# Mutating a nanobody against a DUF2624 family protein

The target was a DUF2624 family protein from an unclassified Allobacillus, possibly just one domain of it: MNVNYFHQYRVVRMCQHCWSYICIKGTDYRKVDYMIKQLVRMKLAQTSPKEIVQYSQRYNIPLSMSQSEQLLDFIHTKKIDPFSEKDRSLTFSYIEKNIGRQEAINAKKLLEKLAKEYNLEHLL

The starting binder was a 118-residue nanobody: EVQLVESGGGLVQPGGSLRLSCTASGMISDLNLMGWYRQAPGNQRELAATILTGGDIAYADSVKGRFTISRDKNTVYLQMNSLKPEDTAVYYCHLLTLSGAFPFEEYWGQGTQVTVSS

The predicted pose of the binder on its target:
């Protein structure tokens, strides 16, 4: 993990376990869930191949610019919803078939790690 | 480093109005969620209102029709009308932003007291 990345973007948590969802109660969580999903969907729609290469290098999933362009074209053409299990499986199968099995495994681990770290597992 | 600067709290009589503001200082992504959470004594922090880049808005049911959230770039406003004693709380500005790379960044303001009493 790149230390400069974390320092540069700073992840601020109120107490280590009071991420925005843990300390918030009631049905209003569902409205915030929708808003967070929309934020992530907007980011995915705006993601560039260069950003994919940067993510791949950071997380030890080596992708060329050409592979990143191919992956991103798949994601945008298929309108992949990152919060749909079906769409995630389709994406990981695409990675395995067109890039490599280890890269697909690493991508699954990355998704699980990020969802757990940010207490977003319930959205997947 | 991003900091959230809040203003606008205070003491008001029931039926009164207040306007909160919060500005994110520093560099943040254009893709973000900004809003207000509140915490009354003895309670957990709860959503009041939040607004997404692009304009989608969510309100807690308890404030719908009385509170209006709006934003101008990195500044978010909460217009609070028809205030009730149950609106008494510390109001925290909240920013959730996606940088060009994961993970998410979350920021909270220091909180501003809103007191509604006769």
């Amino acid at each position: 993990m790149n230390v400069n990345y974390f320092h540069q973007y700073r992840v601020v948590r109120m107490c280590q376990h009071c991420w925005s969802y843990i300390c918030i109660k009631g049905t209003d969580y569902r409205k915030v869930d929708y808003m967070i999903k929309q934020l992530v969907r907007m980011k995915l729609a705006q993601t560039s191949p260069k950003e994919i290469v940067q993510y791949s290098q950071r997380y030890n999933i080596p992708l060329s610019m050409s592979q990143s362009e191919q992956l991103l074209d798949f994601i945008h053409t298929k309108k992949i919803d990152p919060f749909s299990e079906k769409d995630r499986s389709l994406t990981f199968s695409y990675i395995e078939k067109n890039i490599g099995r280890q890269e697909a495994i690493n991508a699954k681990k990355l998704l699980e790690k990020l969802a757990k770290e940010y207490n977003l597992e319930h959205l997947l | 480093e991003v900091q959230l600067v809040e203003s606008g709290g205070g003491l008001v009589q029931p039926g009164g109005s207040l306007r909160l503001s919060c500005t994110a200082s520093g560099m943040i992504s254009d893709l973000n969620l900004m809003g207000w959470y509140r915490q009354a004594p003895g309670n957990q922090r709860e959503l009041a209102a939040t607004i997404l880049t692009g304009g989608d808005i969510a309100y807690a049911d308890s404030v719908k029709g009385r509170f209006t959230i709006s934003r101008d770039k990195n500044t978010v406003y909460l217009q609070m009308n028809s205030l009730k004693p149950e609106d008494t709380a510390v109001y925290y500005c909240h920013l959730l932003t996606l940088s060009g790379a994961f993970p998410f960044e979350e920021y909270w303001g220091q909180g501003t007291q809103v007191t509604v009493s006769s």

The site was largely helical. Target residues Val32, Met35, Ile36, Leu39, Val40 and Met42 formed a hydrophobic stretch, with Lys31, Gln38 and Lys43 along it and Tyr55 and Tyr118 beside the binder's CDR3 loop.

All structures and outcomes here were computed, and none was measured in the lab. Each mutant was compared with its parent, the best design up to that point. Mutations always refer to the nanobody, which is numbered sequentially, without an antibody scheme.

## Leu52Val/Tyr59Phe

Leu52Val/Tyr59Phe left predicted binding about the same. In CDR2, Leu52 had rested on target Gln38, Leu39 and Met42, whereas the shorter valine met Met35 and Leu39. As the pose shifted, binder residue 59 moved its backbone hydrogen bond from target Lys31 to Asp28.

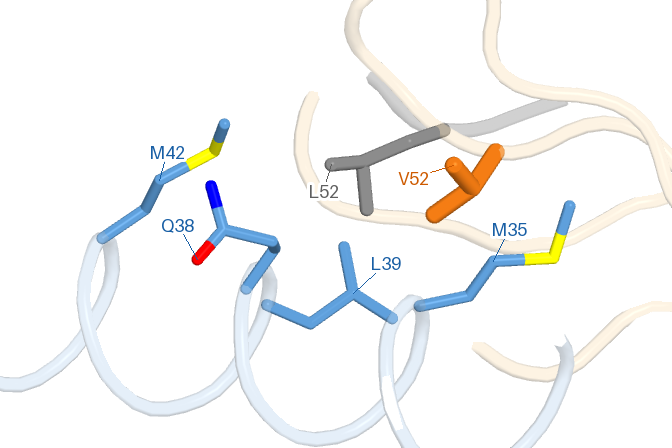
Leu52Val near target Met35, Leu39 and Met42, with the old side chain gray, the new one orange and target residues blue. Throughout, dashed lines are the polar contacts of just the one model drawn; the text counts only contacts that most of the models share.

## Leu31Tyr/Leu33Phe/Leu52Pro

Predicted binding was far weaker with Leu31Tyr/Leu33Phe/Leu52Pro. In CDR1, Tyr31 hydrogen-bonded to target Gln46, and Phe33 reached beyond Met35 to Gln38 and Leu39. Pro52, however, kept only Met42, and binder Asp56 and Ala58 left Met35. The added bulk or the rigid proline may have unseated CDR2.

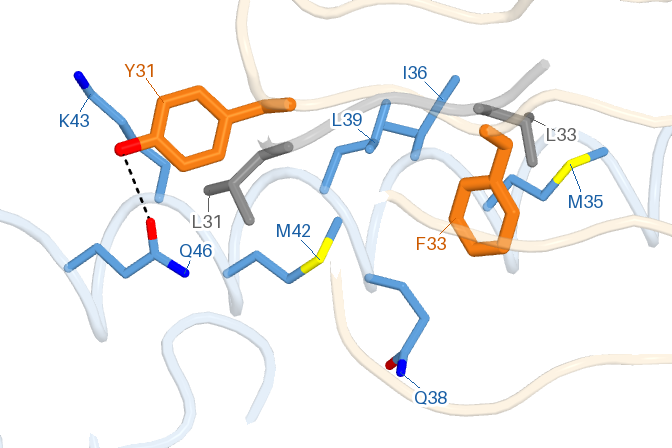
Leu31Tyr and Leu33Phe beside target Met35, Leu39, Met42 and Gln46.

## Ile51Tyr/Glu105Val

Ile51Tyr/Glu105Val made no real difference to the prediction. Tyr51 in CDR2 lost isoleucine's faint contact with target Met35, and Val105 in CDR3 only grazed Arg10. Both positions were peripheral, which probably explains the tolerance.

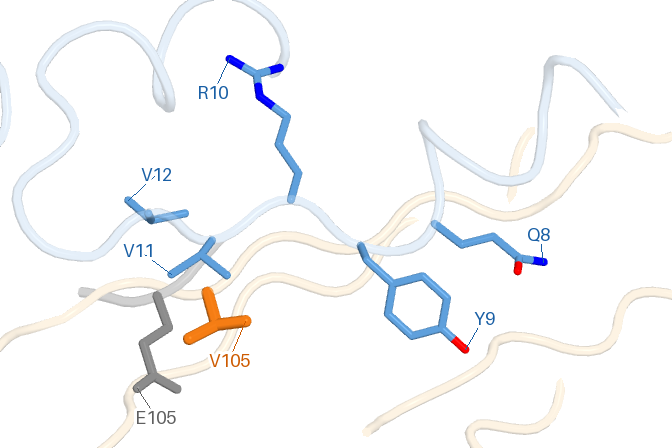
Glu105Val near target Tyr9, Arg10 and Val11.

## Ile57Val/Phe102Glu

Ile57Val/Phe102Glu came out level with the parent in the prediction. Residue 57 stayed at the margin. In CDR3, Phe102 had packed against target Tyr55 and Leu114, while glutamate hydrogen-bonded to Tyr118 instead. That bond, and a new one from the binder's Ala101 backbone to target Arg58, may have offset the lost packing.

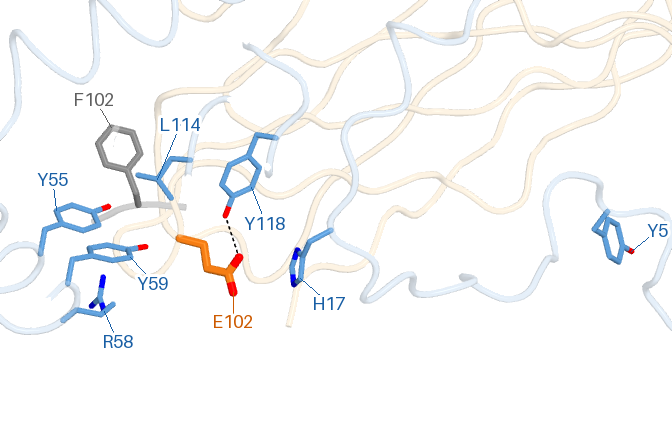
Phe102Glu among target Tyr55, Leu114 and Tyr118.

## Leu52Thr/Gly100Glu

With Leu52Thr/Gly100Glu, predicted binding held steady. Like valine, Thr52 settled against target Met35 and Leu39. Glu100 in CDR3 retained glycine's backbone hydrogen bond to target Tyr55, and its negative charge close to Glu51 carried no evident net cost.

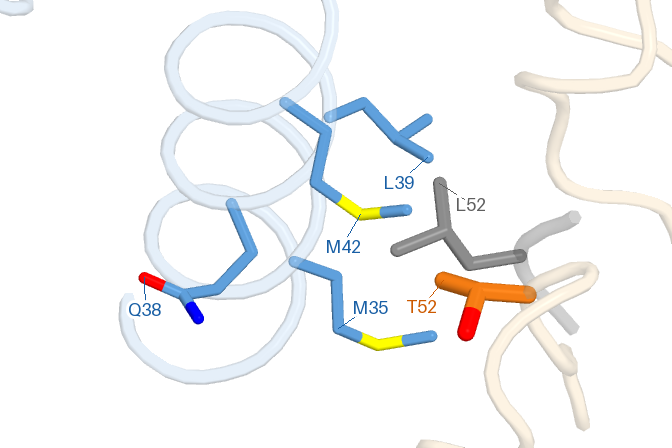
Leu52Thr beside target Met35, Gln38, Leu39 and Met42.

## Leu52Ile/Phe102Leu

The prediction was essentially unchanged by Leu52Ile/Phe102Leu. Ile52 preserved leucine's contacts and added target Met35, while Leu102 held Tyr55 but lost Leu114. Both swaps kept hydrophobic side chains against much the same surfaces.

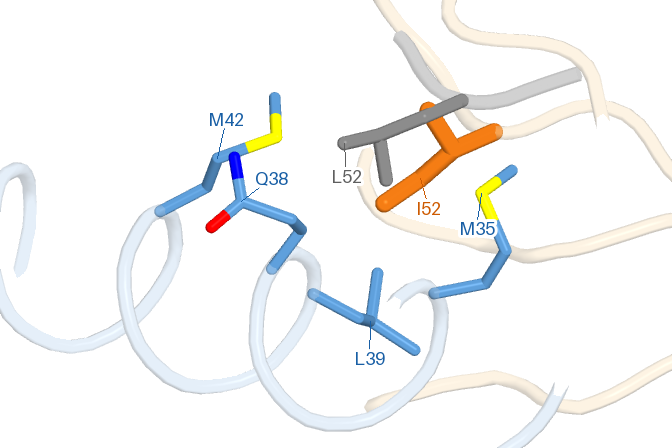
Leu52Ile against target Met35, Gln38, Leu39 and Met42.

## Leu98Arg/Glu105Lys

Leu98Arg/Glu105Lys was predicted to weaken binding severely, and the complex could not be modelled with confidence. Leu98 in CDR3 had lain against target Leu39 and Lys43, while Glu105 had no stable partner. Arginine would put a positive charge beside a hydrophobic residue and a lysine, a plausible cause, though Lys105 may also have contributed.

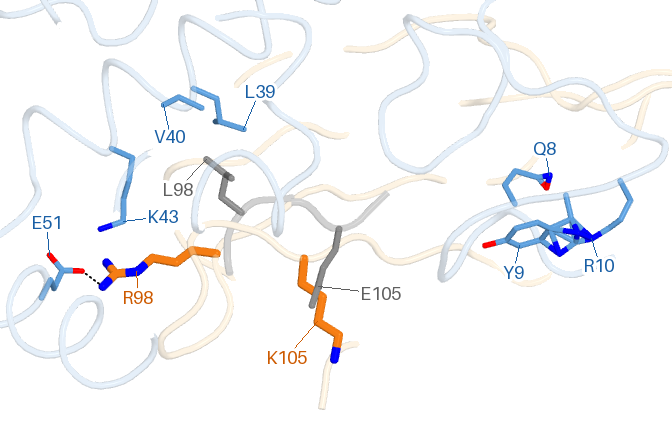
Leu98Arg and Glu105Lys with target Arg10, Leu39 and Lys43.

## Leu33Phe/Ser99Leu/Glu105Ser

Leu33Phe/Ser99Leu/Glu105Ser came out behind in the prediction. Phe33 extended from target Met35 to Ile36 and Leu39, but binder Thr50 lost Met35, and Leu52 traded Gln38 and Met42 for it. Residues 99 and 105 hardly engaged the target before or after, so the ring crowding its neighbors is the likeliest explanation.

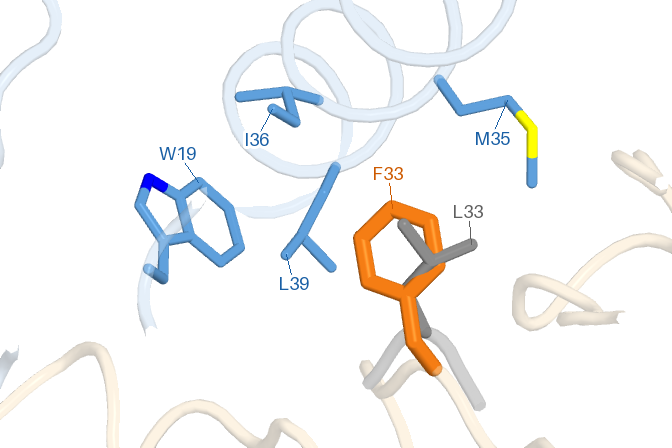
Leu33Phe against target Met35, Ile36 and Leu39.

## Thr53Tyr/Ser99Glu

Predicted binding barely moved with Thr53Tyr/Ser99Glu. Thr53 in CDR2 had packed against target Met42, which tyrosine merely brushed, and Glu99 lost serine's slight touch on Tyr55. Neither original contact appeared essential.

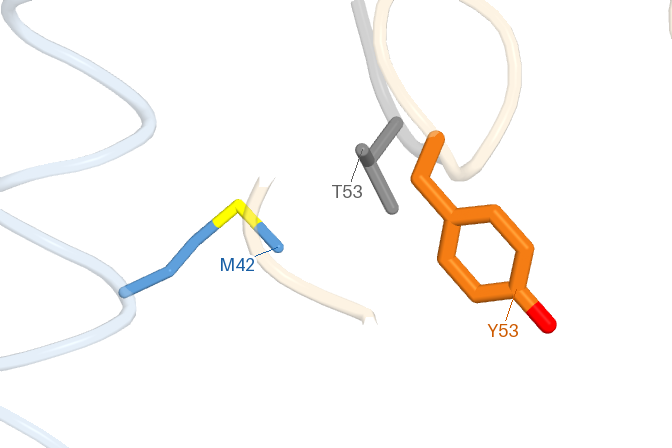
Thr53Tyr next to target Met42.

## Leu33His/Asp56Asn/Glu105Asp

Leu33His/Asp56Asn/Glu105Asp was predicted to diminish binding sharply. His33 still lay on target Met35, hydrogen-bonded to its backbone and reached Leu39. Yet Asn56 gave up aspartate's packing on Met35, as did binder Thr50 and Ala58, and Asp105 only skimmed Val11. A polar ring may suit this hydrophobic patch poorly, although the mutations were not tested separately.

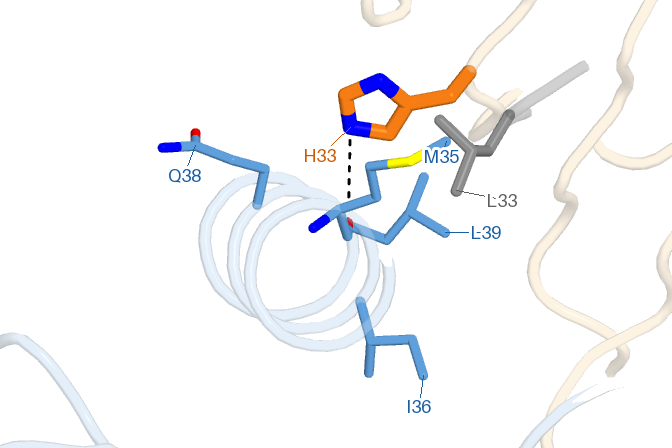
Leu33His near target Met35, Ile36 and Leu39.

## Asp56Leu/Gly100Met

Predicted binding was stronger with Asp56Leu/Gly100Met, which became the parent. Where Asp56 had met only target Met35, leucine also covered Tyr34 and Gln38. Met100 packed against Tyr55, and its backbone hydrogen bond moved from that residue to Arg58. Either mutation could have helped by burying more nonpolar surface.

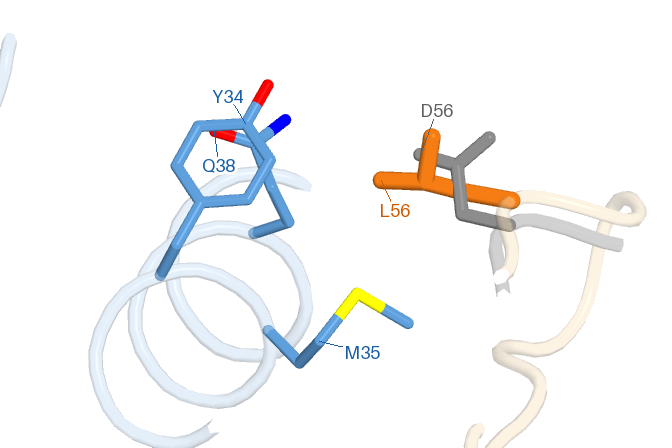
Asp56Leu against target Tyr34, Met35 and Gln38.

## Asp30Arg/Met100Pro/Pro103Arg

Asp30Arg/Met100Pro/Pro103Arg came out ahead in the prediction and was carried forward. Residue 30 in CDR1 had no stable contact either way. Pro100 lost the bond to target Arg58 but packed on Glu51 as well as Tyr55. Arg103 exchanged proline's packing on target Tyr118 for a hydrogen bond to Tyr59 and a salt bridge with Glu117. Binder Leu98 also gained target Val40, suggesting that CDR3 as a whole sat better.

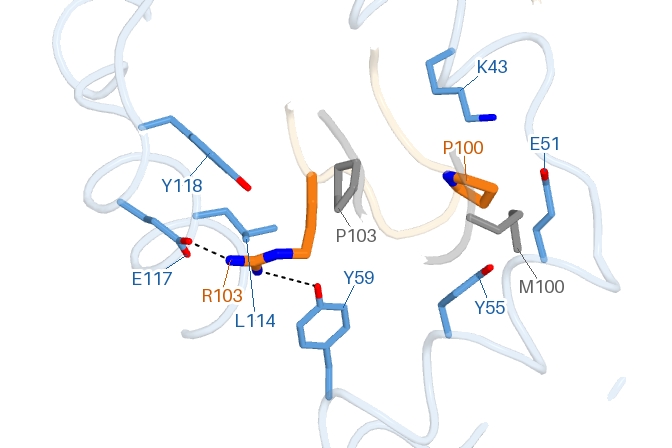
Met100Pro and Pro103Arg with target Glu51, Tyr55, Tyr59, Glu117 and Tyr118.

## Ala58Lys/Ser99His

Ala58Lys/Ser99His neither strengthened nor weakened predicted binding appreciably. Lys58 in CDR2 added target Val32 to alanine's contact with Met35, and His99 packed on Tyr55 where serine had grazed Lys43. The pose shifted and binder Leu33 lost target Ile36 and Leu39, perhaps cancelling the gains.

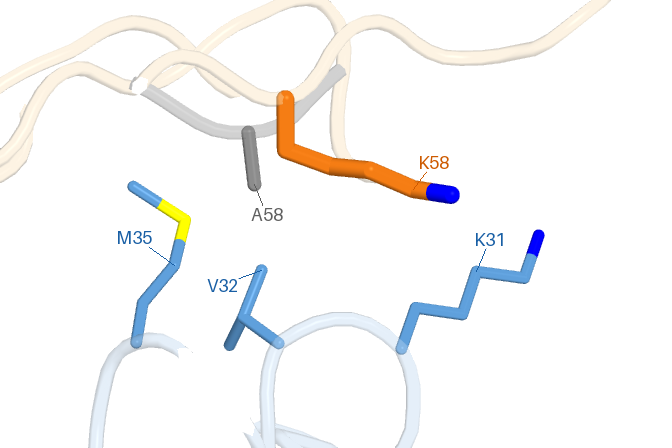
Ala58Lys beside target Lys31, Val32 and Met35.

## Ser99Tyr/Pro100Gln

In the prediction, Ser99Tyr/Pro100Gln roughly tied with the parent. Tyr99, like serine, only brushed target Lys43, and Gln100 covered Glu51 and Tyr55 as proline had. Proline's rigidity therefore seemed dispensable.

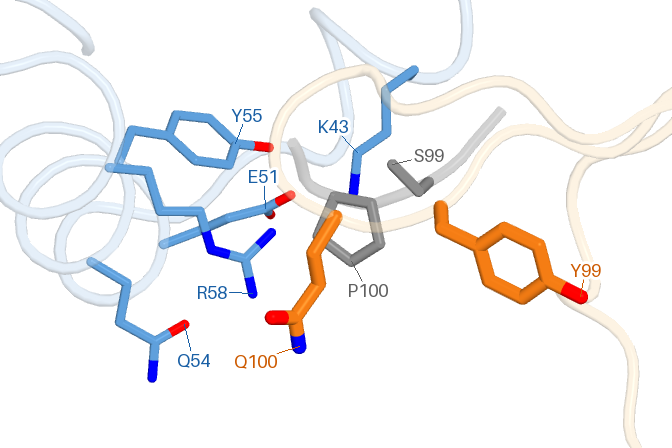
Ser99Tyr and Pro100Gln near target Lys43, Glu51 and Tyr55.

## Leu31Phe/Ala101Gly

Leu31Phe/Ala101Gly was predicted to boost binding and became the new parent. Phe31 presented a broader face to leucine's partners, target Met42, Lys43 and Gln46. Gly101 gave up packing on Tyr55, kept its backbone hydrogen bond to target Tyr59 and added another to Glu51. The larger ring or the more flexible backbone may have helped, even though binder Arg103 lost its salt bridge.

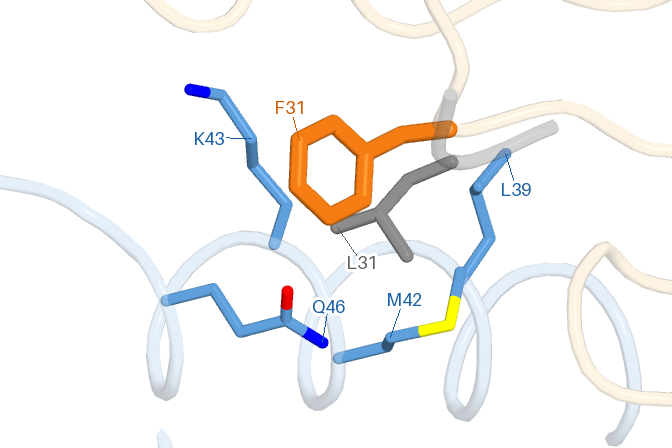
Leu31Phe against target Met42, Lys43 and Gln46.

## Leu33Ala/Phe102Lys

With Leu33Ala/Phe102Lys, predicted binding was much weaker, and the nanobody adopted a different pose. Leu33 had packed against target Met35, Ile36 and Leu39, a patch that alanine scarcely reached. Phe102, which in this parent lay on Lys43 and Leu44, became a lysine that touched Tyr118 and paired with Glu117, close to the like-charged Arg58. Losing hydrophobic packing at either position could have dislodged the binder.

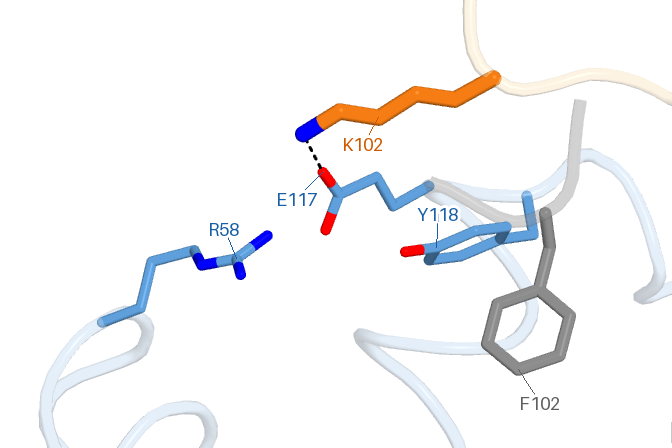
Phe102Lys near target Arg58, Glu117 and Tyr118, with the old binder laid onto the new pose.

## What this target wants from a binder

The best design carried Asp30Arg/Leu31Phe/Asp56Leu/Gly100Pro/Ala101Gly/Pro103Arg relative to the start. It had a confidently modelled interface and far stronger predicted binding.

Its sequence was: EVQLVESGGGLVQPGGSLRLSCTASGMISRFNLMGWYRQAPGNQRELAATILTGGLIAYADSVKGRFTISRDKNTVYLQMNSLKPEDTAVYYCHLLTLSPGFRFEEYWGQGTQVTVSS

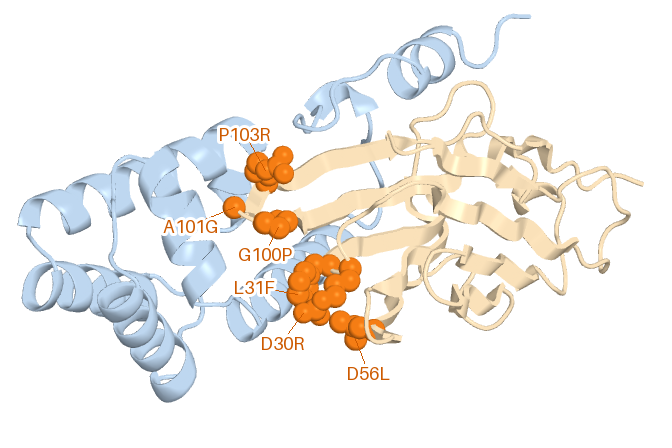
The final complex, with the target pale blue, the binder pale orange and side chains that differ from the start as orange spheres.

The predictions favored hydrophobic coverage of the target from Met35 to Lys43. Binder Leu33 and Leu98 sat centrally, with Phe31 and Leu56 on either side. Phe104, never mutated, spanned target Ile36, Val40, Tyr118 and Leu120. Near target Glu51 and Tyr55, the favored arrangement was a side chain able to pack at binder position 100, such as proline or glutamine, followed by a glycine making backbone hydrogen bonds.

Binder position 52 accepted leucine, isoleucine, valine or threonine, and position 99 tolerated varied side chains. Arg30 hydrogen-bonded to target Gln46 in the final model, while Arg103 ended with no firm contact, so their individual value remained uncertain.

Because mutations always came in groups, the cautions are inferences too. The predictions argued most consistently against replacing binder Leu33, since every mutant with phenylalanine, histidine or alanine there fell behind. Proline at 52, arginine at 98 and lysine at 102 each appeared in a large predicted loss. An added contact was no guarantee of progress, particularly when neighboring residues lost their hold on target Met35.